The starting design is an 81-residue minibinder that lays its first strand along a strand of its target, the UPF0336 protein SBI_06152 from Actinomycetes, and rests a helix on the neighbouring surface.

Target sequence: MALDQSFVGRSYPPTAPYEVGREKIREFAEAINDANPVYFDPEAAKAFDHPDVIAPPTFVFALTFKAAGQQVIEDPQLGLDYSRVVHGDQRFVYSRPLHAGDRVTVTSTIDSIKSLAGNDILSVRGEVHDEAGEHVVTSYTTLVSRAVEAQDTPAAQDAPAAAQDAQAAKDGR

Starting design: QPPPDEPVGRITFRFGAGGGVDVRIDFTVYPDKTVRVDVRDLNTGEEASFTIRAESEADLLGAANQLFEPTPEGWVPRRLR

A model of the two together, with the target as the first chain:
């Protein structure tokens, strides 16, 4: 069953504001084993002309993917079967880094829906703006929904995108 | 290591920013949790490939993040050595 093409271009309401916190940045940087002082020490970040510690380049994924999950993936009118979804491409286009103290919103838009070889390919654009309305970063997330039972390995269907389990990642299996 | 089994997944990350930053990172995931990482700086054409072990998406995010170095403007790609 192909996804409805009339959803292309649908934009969802901006999320509630999210305040980027120093402790969240620290936790993320620790989890990815990046000890760069600009993620931990405001004075180090200010030496690079940032207002406060900055979030690593990959930090925003958690924010934009959560927004897309809550609005697009779970849209009952779209009818996406999350159990068949595999994360494809991920692209970020920055105007500036996020820093601690930023208050941001995410506006998700369905950029395209394509059908290829029995799969639906959904592209979602998440635009991140600060309180002043200035653009910070745009995230493009590609999701591949398998329309038929796949003959690929079960691990593709078991991909972390189908699981919410960051805890399992720390258990070493 | 012997030739890997057939891959179980692929994820492509791409990072763009001002100052001429445009980097593509392809992760090819194998059943033994080995991940081939192929990096291309789309502005310079520089490439590198290496292998990591990744237990989770957090490990992939960390690998991608460590390809960049902070600057006053944000980040630039580290030189691949």
């Amino acid at each position: 069953m192909a996804l409805d093409q009339s959803f292309v271009g649908r934009s969802y309401p901006p999320t509630a504001p999210y305040e980027v916190g120093r402790e969240k940045i620290r936790e993320f940087a620790e989890a990815i084993n990046d000890a760069n002082p600009v993620y931990f020490d405001p004075e180090a970040a200010k030496a690079f002309d940032h207002p406060d510690v900055i979030a690593p380049p990959t930090f925003v994924f958690a924010l934009t993917f959560k927004a897309a999950g809550q609005q697009v993936i779970e849209d009952p009118q779209l009818g996406l079967d999350y159990s068949r979804v595999v994360h494809g491409d991920q692209r970020f286009v920055y105007s500036r880094p996020l820093h601690a103290g930023d208050r941001v919103t995410v506006t998700s838009t369905i950029d395209s829906i394509k059908s290829l070889a029995g799969n639906d390919i959904l592209s979602v654009r998440g635009e991140v703006h600060d309180e002043a309305g200035e653009h910070v970063v745009t995230s493009y997330t590609t999701l591949v929904s398998r329309a038929v039972e796949a003959q690929d390995t079960p691990a593709a269907q078991d991909a972390p995108a189908a699981a919410q389990d960051a805890q399992a990642a720390k258990d070493g299996r | 290591q012997p030739p890997p089994d057939e891959p179980v997944g692929r994820i492509t990350f791409r990072f763009g920013a001002g100052g001429g930053v445009d980097v593509r990172i392809d992760f090819t995931v194998y059943p033994d949790k080995t991940v081939r990482v192929d990096v291309r700086d789309l502005n310079t054409g520089e490439e590198a490939s290496f292998t990591i072990r990744a237990e989770s998406e957090a490990d992939l995010l960390g690998a991608a993040n460590q390809l960049f170095e902070p600057t006053p403007e944000g980040w630039v790609p580290r030189r691949l050595r």

All structures and binding outcomes here are computed, and none has been checked by experiment.

In the binder's first strand, T12, R14 and G16 form backbone hydrogen bonds with target Q90, F92 and Y94, while F15 meets target P57, T58 and F92. From the helix, L61, N65 and Q66 reach the region around target I32 and T58. Further along, binder P70, T71 and P72 touch target V38, H50 and F48, respectively, and W75 lies among target I54, P56, P57, Y94 and P97. Each step alters the template, meaning the best design so far, and is compared with it.

What follows from swapping R to K at position 14 and Q to E at position 66? In the strand, R14 pairs with target Q90 and F92 and lies against the similarly charged R91. In the helix, Q66 hydrogen-bonds to the backbone of target I32 and N33.

Predicted affinity is far lower, and the template stays. The binder cannot be placed reliably, so there are no new contacts to interpret. Glutamate cannot donate hydrogen bonds as glutamine does, which may matter, but neither swap can be blamed alone.

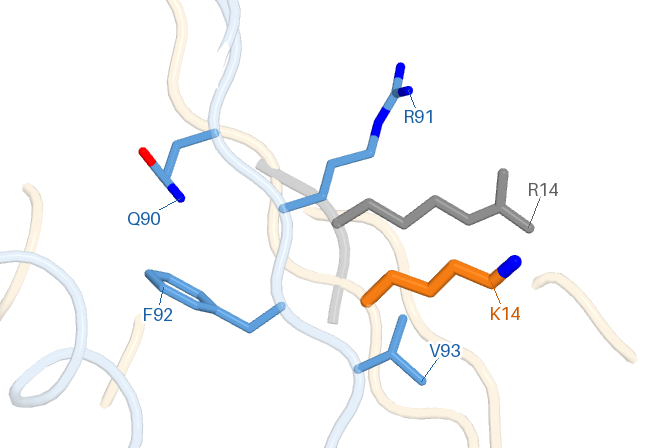
R to K at binder position 14, with the old side chain in gray, the new one in orange, and target Q90, R91, F92 and V93 in blue. Throughout, dashed lines are the polar contacts of just the one model drawn; the text counts only contacts that most of the models share.

How does the design fare with F to A at position 15, where the ring projects from the strand onto target P57, T58 and F92?

The swap is predicted to be severely damaging, and it is dropped. No dependable bound arrangement emerges. A methyl group probably leaves empty much of the hydrophobic space that the ring fills.

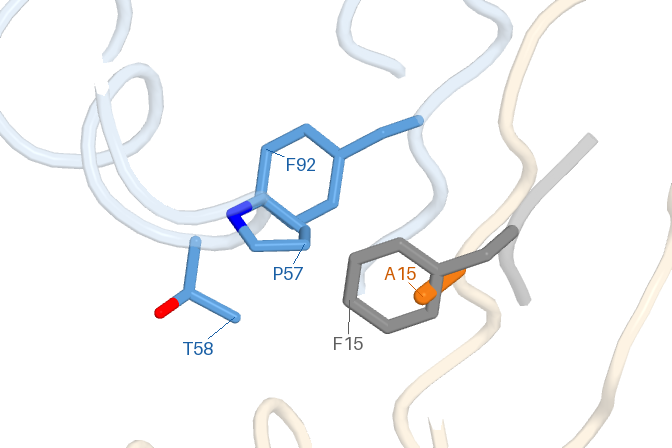
F to A at binder position 15, beside target P57, T58 and F92.

What happens when E to R at position 55 accompanies L to K at position 61? Loop residue E55 has no lasting target contact, and helix residue L61 rests against target F28, T58 and F61.

This variant is predicted to bind more weakly and is set aside. R55 also finds no steady partner, while K61 still reaches target F28 and T58 but not F61. A charge in a largely nonpolar site is a plausible cost, though the step does not separate the swaps.

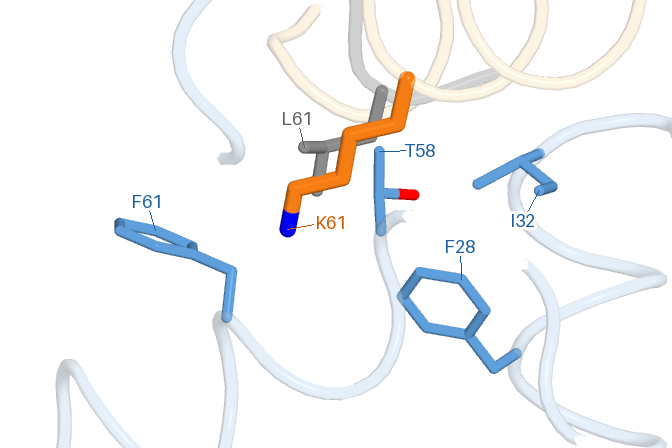
L to K at binder position 61, with target F28, I32, T58 and F61.

What is the effect of G to P at position 18, a loop residue just past the first strand that only grazes target Y94?

Predicted affinity is higher, and P18 enters the template. The proline sits against target S95. It may help both by adding contact surface and by stiffening the loop where the paired strand ends.

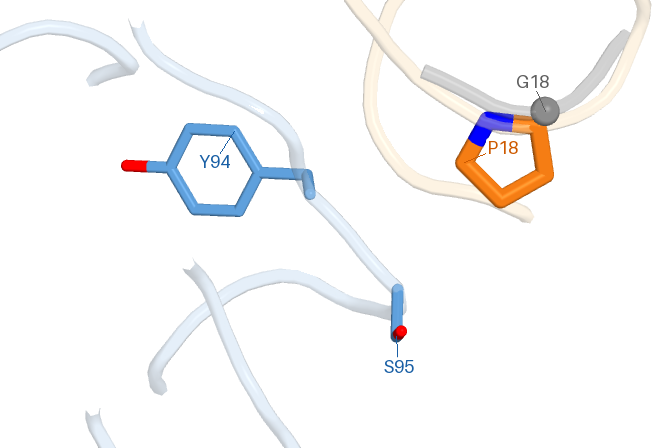
G to P at binder position 18, near target Y94 and S95.

In the binder's helix, A58 makes only faint contact with target A31 and I32. How does A to L at position 58 compare?

It is predicted to be beneficial, so L58 is carried forward with P18. Leucine settles against target A31, I32 and A169, suggesting that the longer side chain fills nonpolar space that alanine hardly reaches. Elsewhere, binder E57 gains a hydrogen bond to target H87, and binder F13 loses contact with target T58.

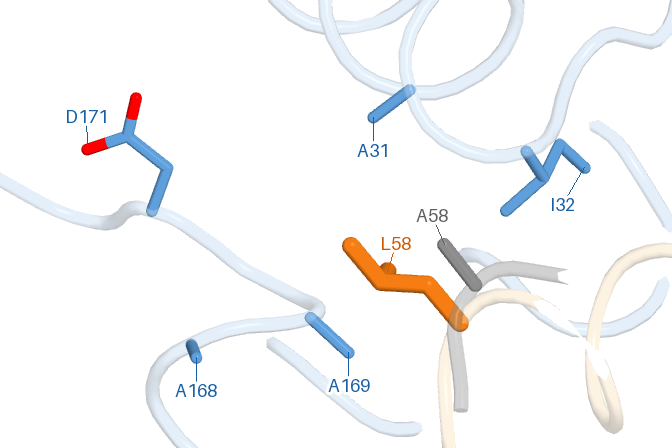
A to L at binder position 58, with target A31, I32, A168, A169 and D171.

Binder G16 pairs through its backbone with target F92 and Y94. Does G to E at position 16 make a difference?

Predicted affinity is about the same, and the template keeps glycine. E16 preserves the pairing, forms a salt bridge with target R91 and touches V93, while binder F68 gains contact with target P57. The cost of taking water away from the charges may offset the salt bridge.

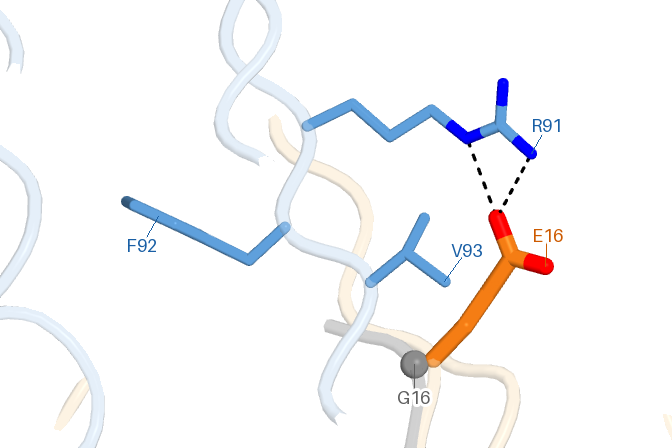
G to E at binder position 16, alongside target R91, F92 and V93.

And G to D at position 16, which puts a shorter acid on that same paired backbone?

The swap is predicted to be neutral and is not kept. D16 likewise holds the pairing, bridges to target R91 and meets V93. Binder P18 and F68 gain contacts with target Y94 and P57, respectively, while binder T12 loses a backbone hydrogen bond to target D89. With either acid, pairing a charge with target R91 seems to bring no net benefit.

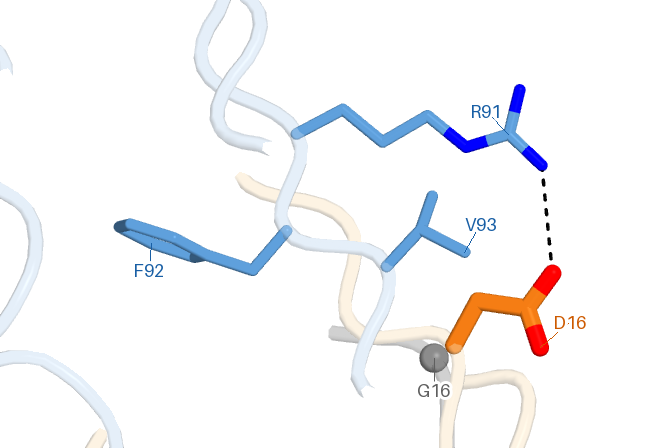
G to D at binder position 16, alongside target R91, F92 and V93.

What comes of combining A to L at position 17 with E to Y at position 57? At the strand's end, A17 just brushes target Y94. In the helix, E57 hydrogen-bonds to target H87 and lies against H87, A162 and A163.

The pair is predicted to bind more tightly, and both swaps join the template. L17 leans on target Y94. Y57 contacts target F61, H87 and D165, hydrogen-bonds to Q90 and the backbone of G88, and uses its own backbone to bond with D165. Binder P18 moves from target S95 to Y94 and R96, and binder L61 picks up contact with target F61. Tyrosine plausibly suits this mixed site by offering both a ring and a hydroxyl, but its contribution cannot be separated from that of L17.

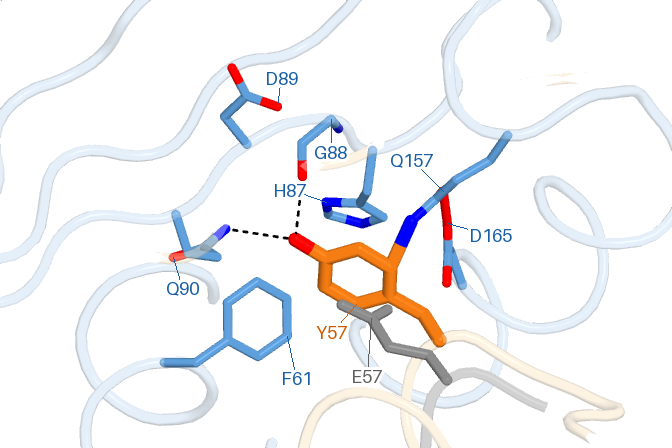
E to Y at binder position 57, among target residues including F61, H87, G88, Q90 and D165.

Early in the first strand, R10 lightly touches target D89 and A156. Where does R to I at position 10 leave the design?

It scores level with the template, which is retained. The I10 backbone hydrogen-bonds to target Q167 and K170. Binder V8 and I11 also gain contacts in the target's C-terminal region, while binder N65 loses its hydrogen bond to target D34. That alanine-rich tail may be too mobile for contacts there to count for much.

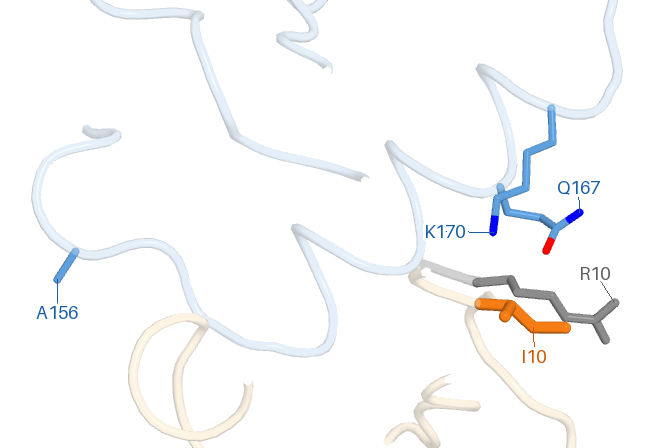
R to I at binder position 10, with target A156, Q167 and K170.

What about R to W at position 10, which replaces the same lightly engaged arginine with a large aromatic group?

Tryptophan is predicted to be tolerated, without a gain, so arginine stays. The binder shifts on the target, and W10 only skims target D89. This position appears to offer no pocket for a hydrophobic side chain.

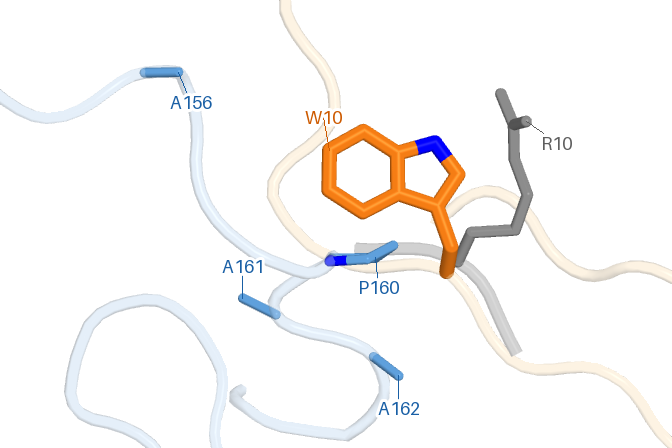
R to W at binder position 10, with target A156, P160, A161 and A162.

Helix residue Q66 hydrogen-bonds to the backbone of target I32 and N33. How does Q to R at position 66 turn out?

Predicted binding is essentially unchanged, and the template keeps Q66. Although the binder's placement shifts, R66 bonds to the same stretch of backbone and also lies against target D34. Arginine, like glutamine, is a hydrogen-bond donor, which probably lets it stand in.

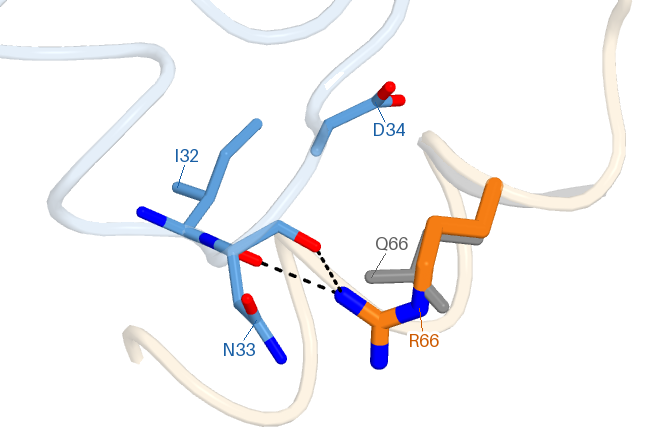
Q to R at binder position 66, next to target I32, N33 and D34.

What does F to W at position 15 do, given that the phenylalanine sits against target P57, T58 and F92?

The variant scores far below the template and is discarded. W15 keeps contact with target T58 and F92 but loses P57. Since alanine also fares badly, the site seems to need a close match in size and shape, with the indole probably too bulky to seat properly.

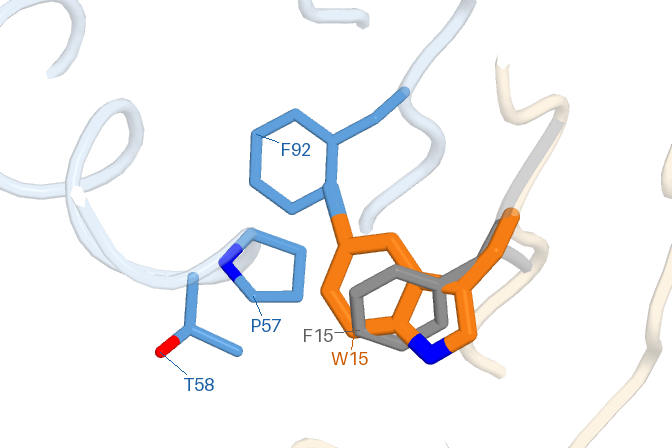
F to W at binder position 15, beside target P57, T58 and F92.

How does the design respond to G to I at position 9 together with G to L at position 16? Both lie in the first strand, where G9 has a glancing contact with target A156 and G16 pairs with target F92 and Y94.

Together they are predicted to be neutral, and neither is adopted. I9 has no persistent partner, while L16 maintains the pairing and touches target V93. The charge of binder R14 is no longer close to target R91, but binder N65 loses its hydrogen bond to target D34, so small effects may cancel.

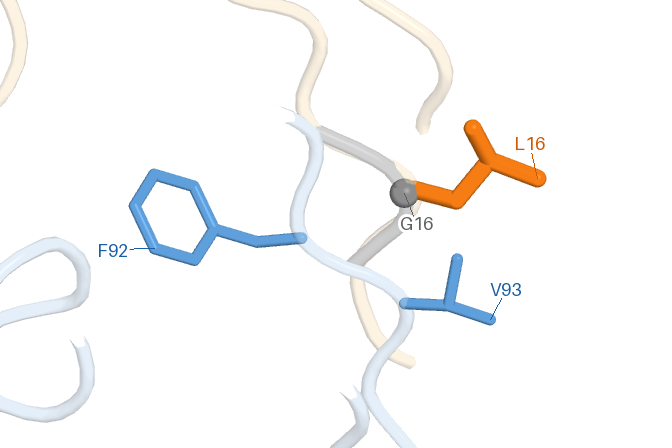
G to L at binder position 16, alongside target F92 and V93.

What does G to I at position 9 do by itself, replacing the glycine that grazes target A156?

Predicted affinity hardly moves, and the template stands. I9 makes only marginal contact with target H87, and the bond from binder N65 to target D34 is again absent. The side chain probably lies too near the edge of the interface to contribute.

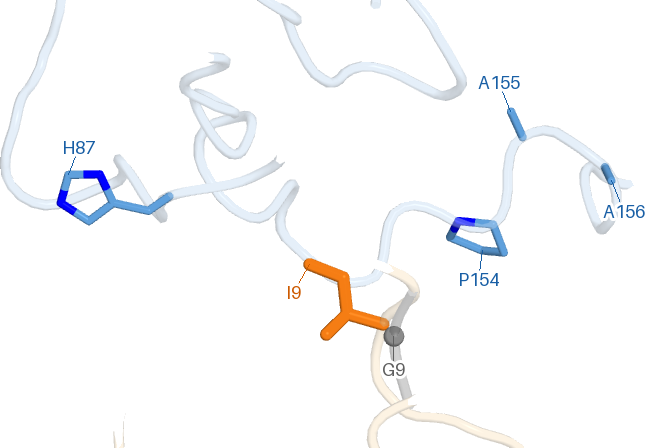
G to I at binder position 9, with target H87, P154, A155 and A156.

What results from R to E at position 10 plus E to D at position 55? Strand residue R10 is just within reach of target D89 and A156, as loop residue E55 now is of target Q164.

The variant scores on a par with the template and does not replace it. E10 scarcely meets target D89, and D55 has no stable contact. Binder N65 loses its hydrogen bond to target D34 and its contact with P57. That even a charge reversal is tolerated suggests that these positions are peripheral.

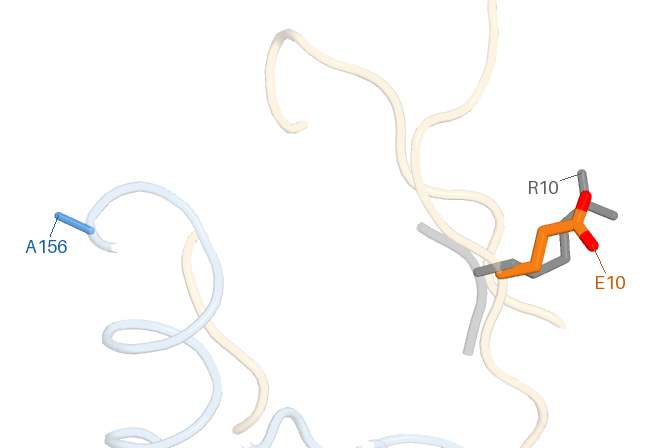
R to E at binder position 10, with target A156.

The best design overall carries P18, L58, L17 and Y57. It is predicted to bind far more tightly than the start, and its interface is modelled with confidence.

Final design: QPPPDEPVGRITFRFGLPGGVDVRIDFTVYPDKTVRVDVRDLNTGEEASFTIRAESYLDLLGAANQLFEPTPEGWVPRRLR

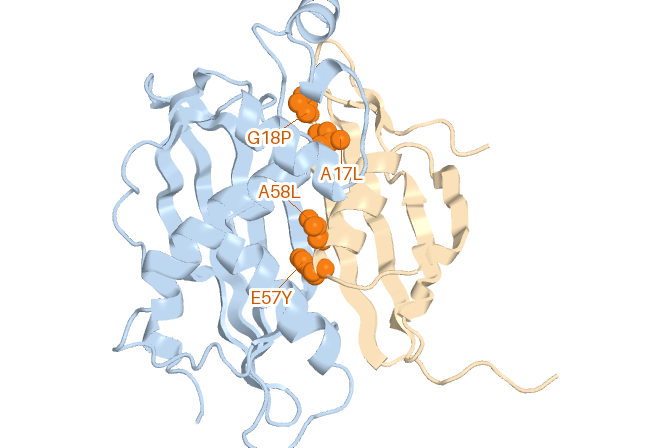
The whole final complex, with the target in pale blue, the binder in pale orange and the side chains that differ from the start as orange spheres.

The predictions favor a binder that pairs its strand, from positions 12 to 16, with target Q90 to Y94, and places phenylalanine at position 15 against target P57, T58 and F92. They favor proline at position 18, where the strand gives way to a loop, and leucine at position 58 against target A31 and I32. As a pair, they also favor leucine at position 17 on target Y94 and tyrosine at position 57 near target F61, H87 and Q90. Position 61 appears best kept hydrophobic, and position 66 accepts a hydrogen-bond donor such as glutamine or arginine. Binder N65, P70 to P72 and W75 complete the modelled interface, though no step tests them.

The clearest thing to avoid is a much smaller or larger side chain at position 15. The combinations of K14 with E66 and of R55 with K61 are also predicted to be deleterious. The swaps tried at positions 9, 10 and 16 bring no predicted gain, even when they add a salt bridge. In these models, the target rewards an intact strand pairing flanked by closely fitting nonpolar and aromatic side chains.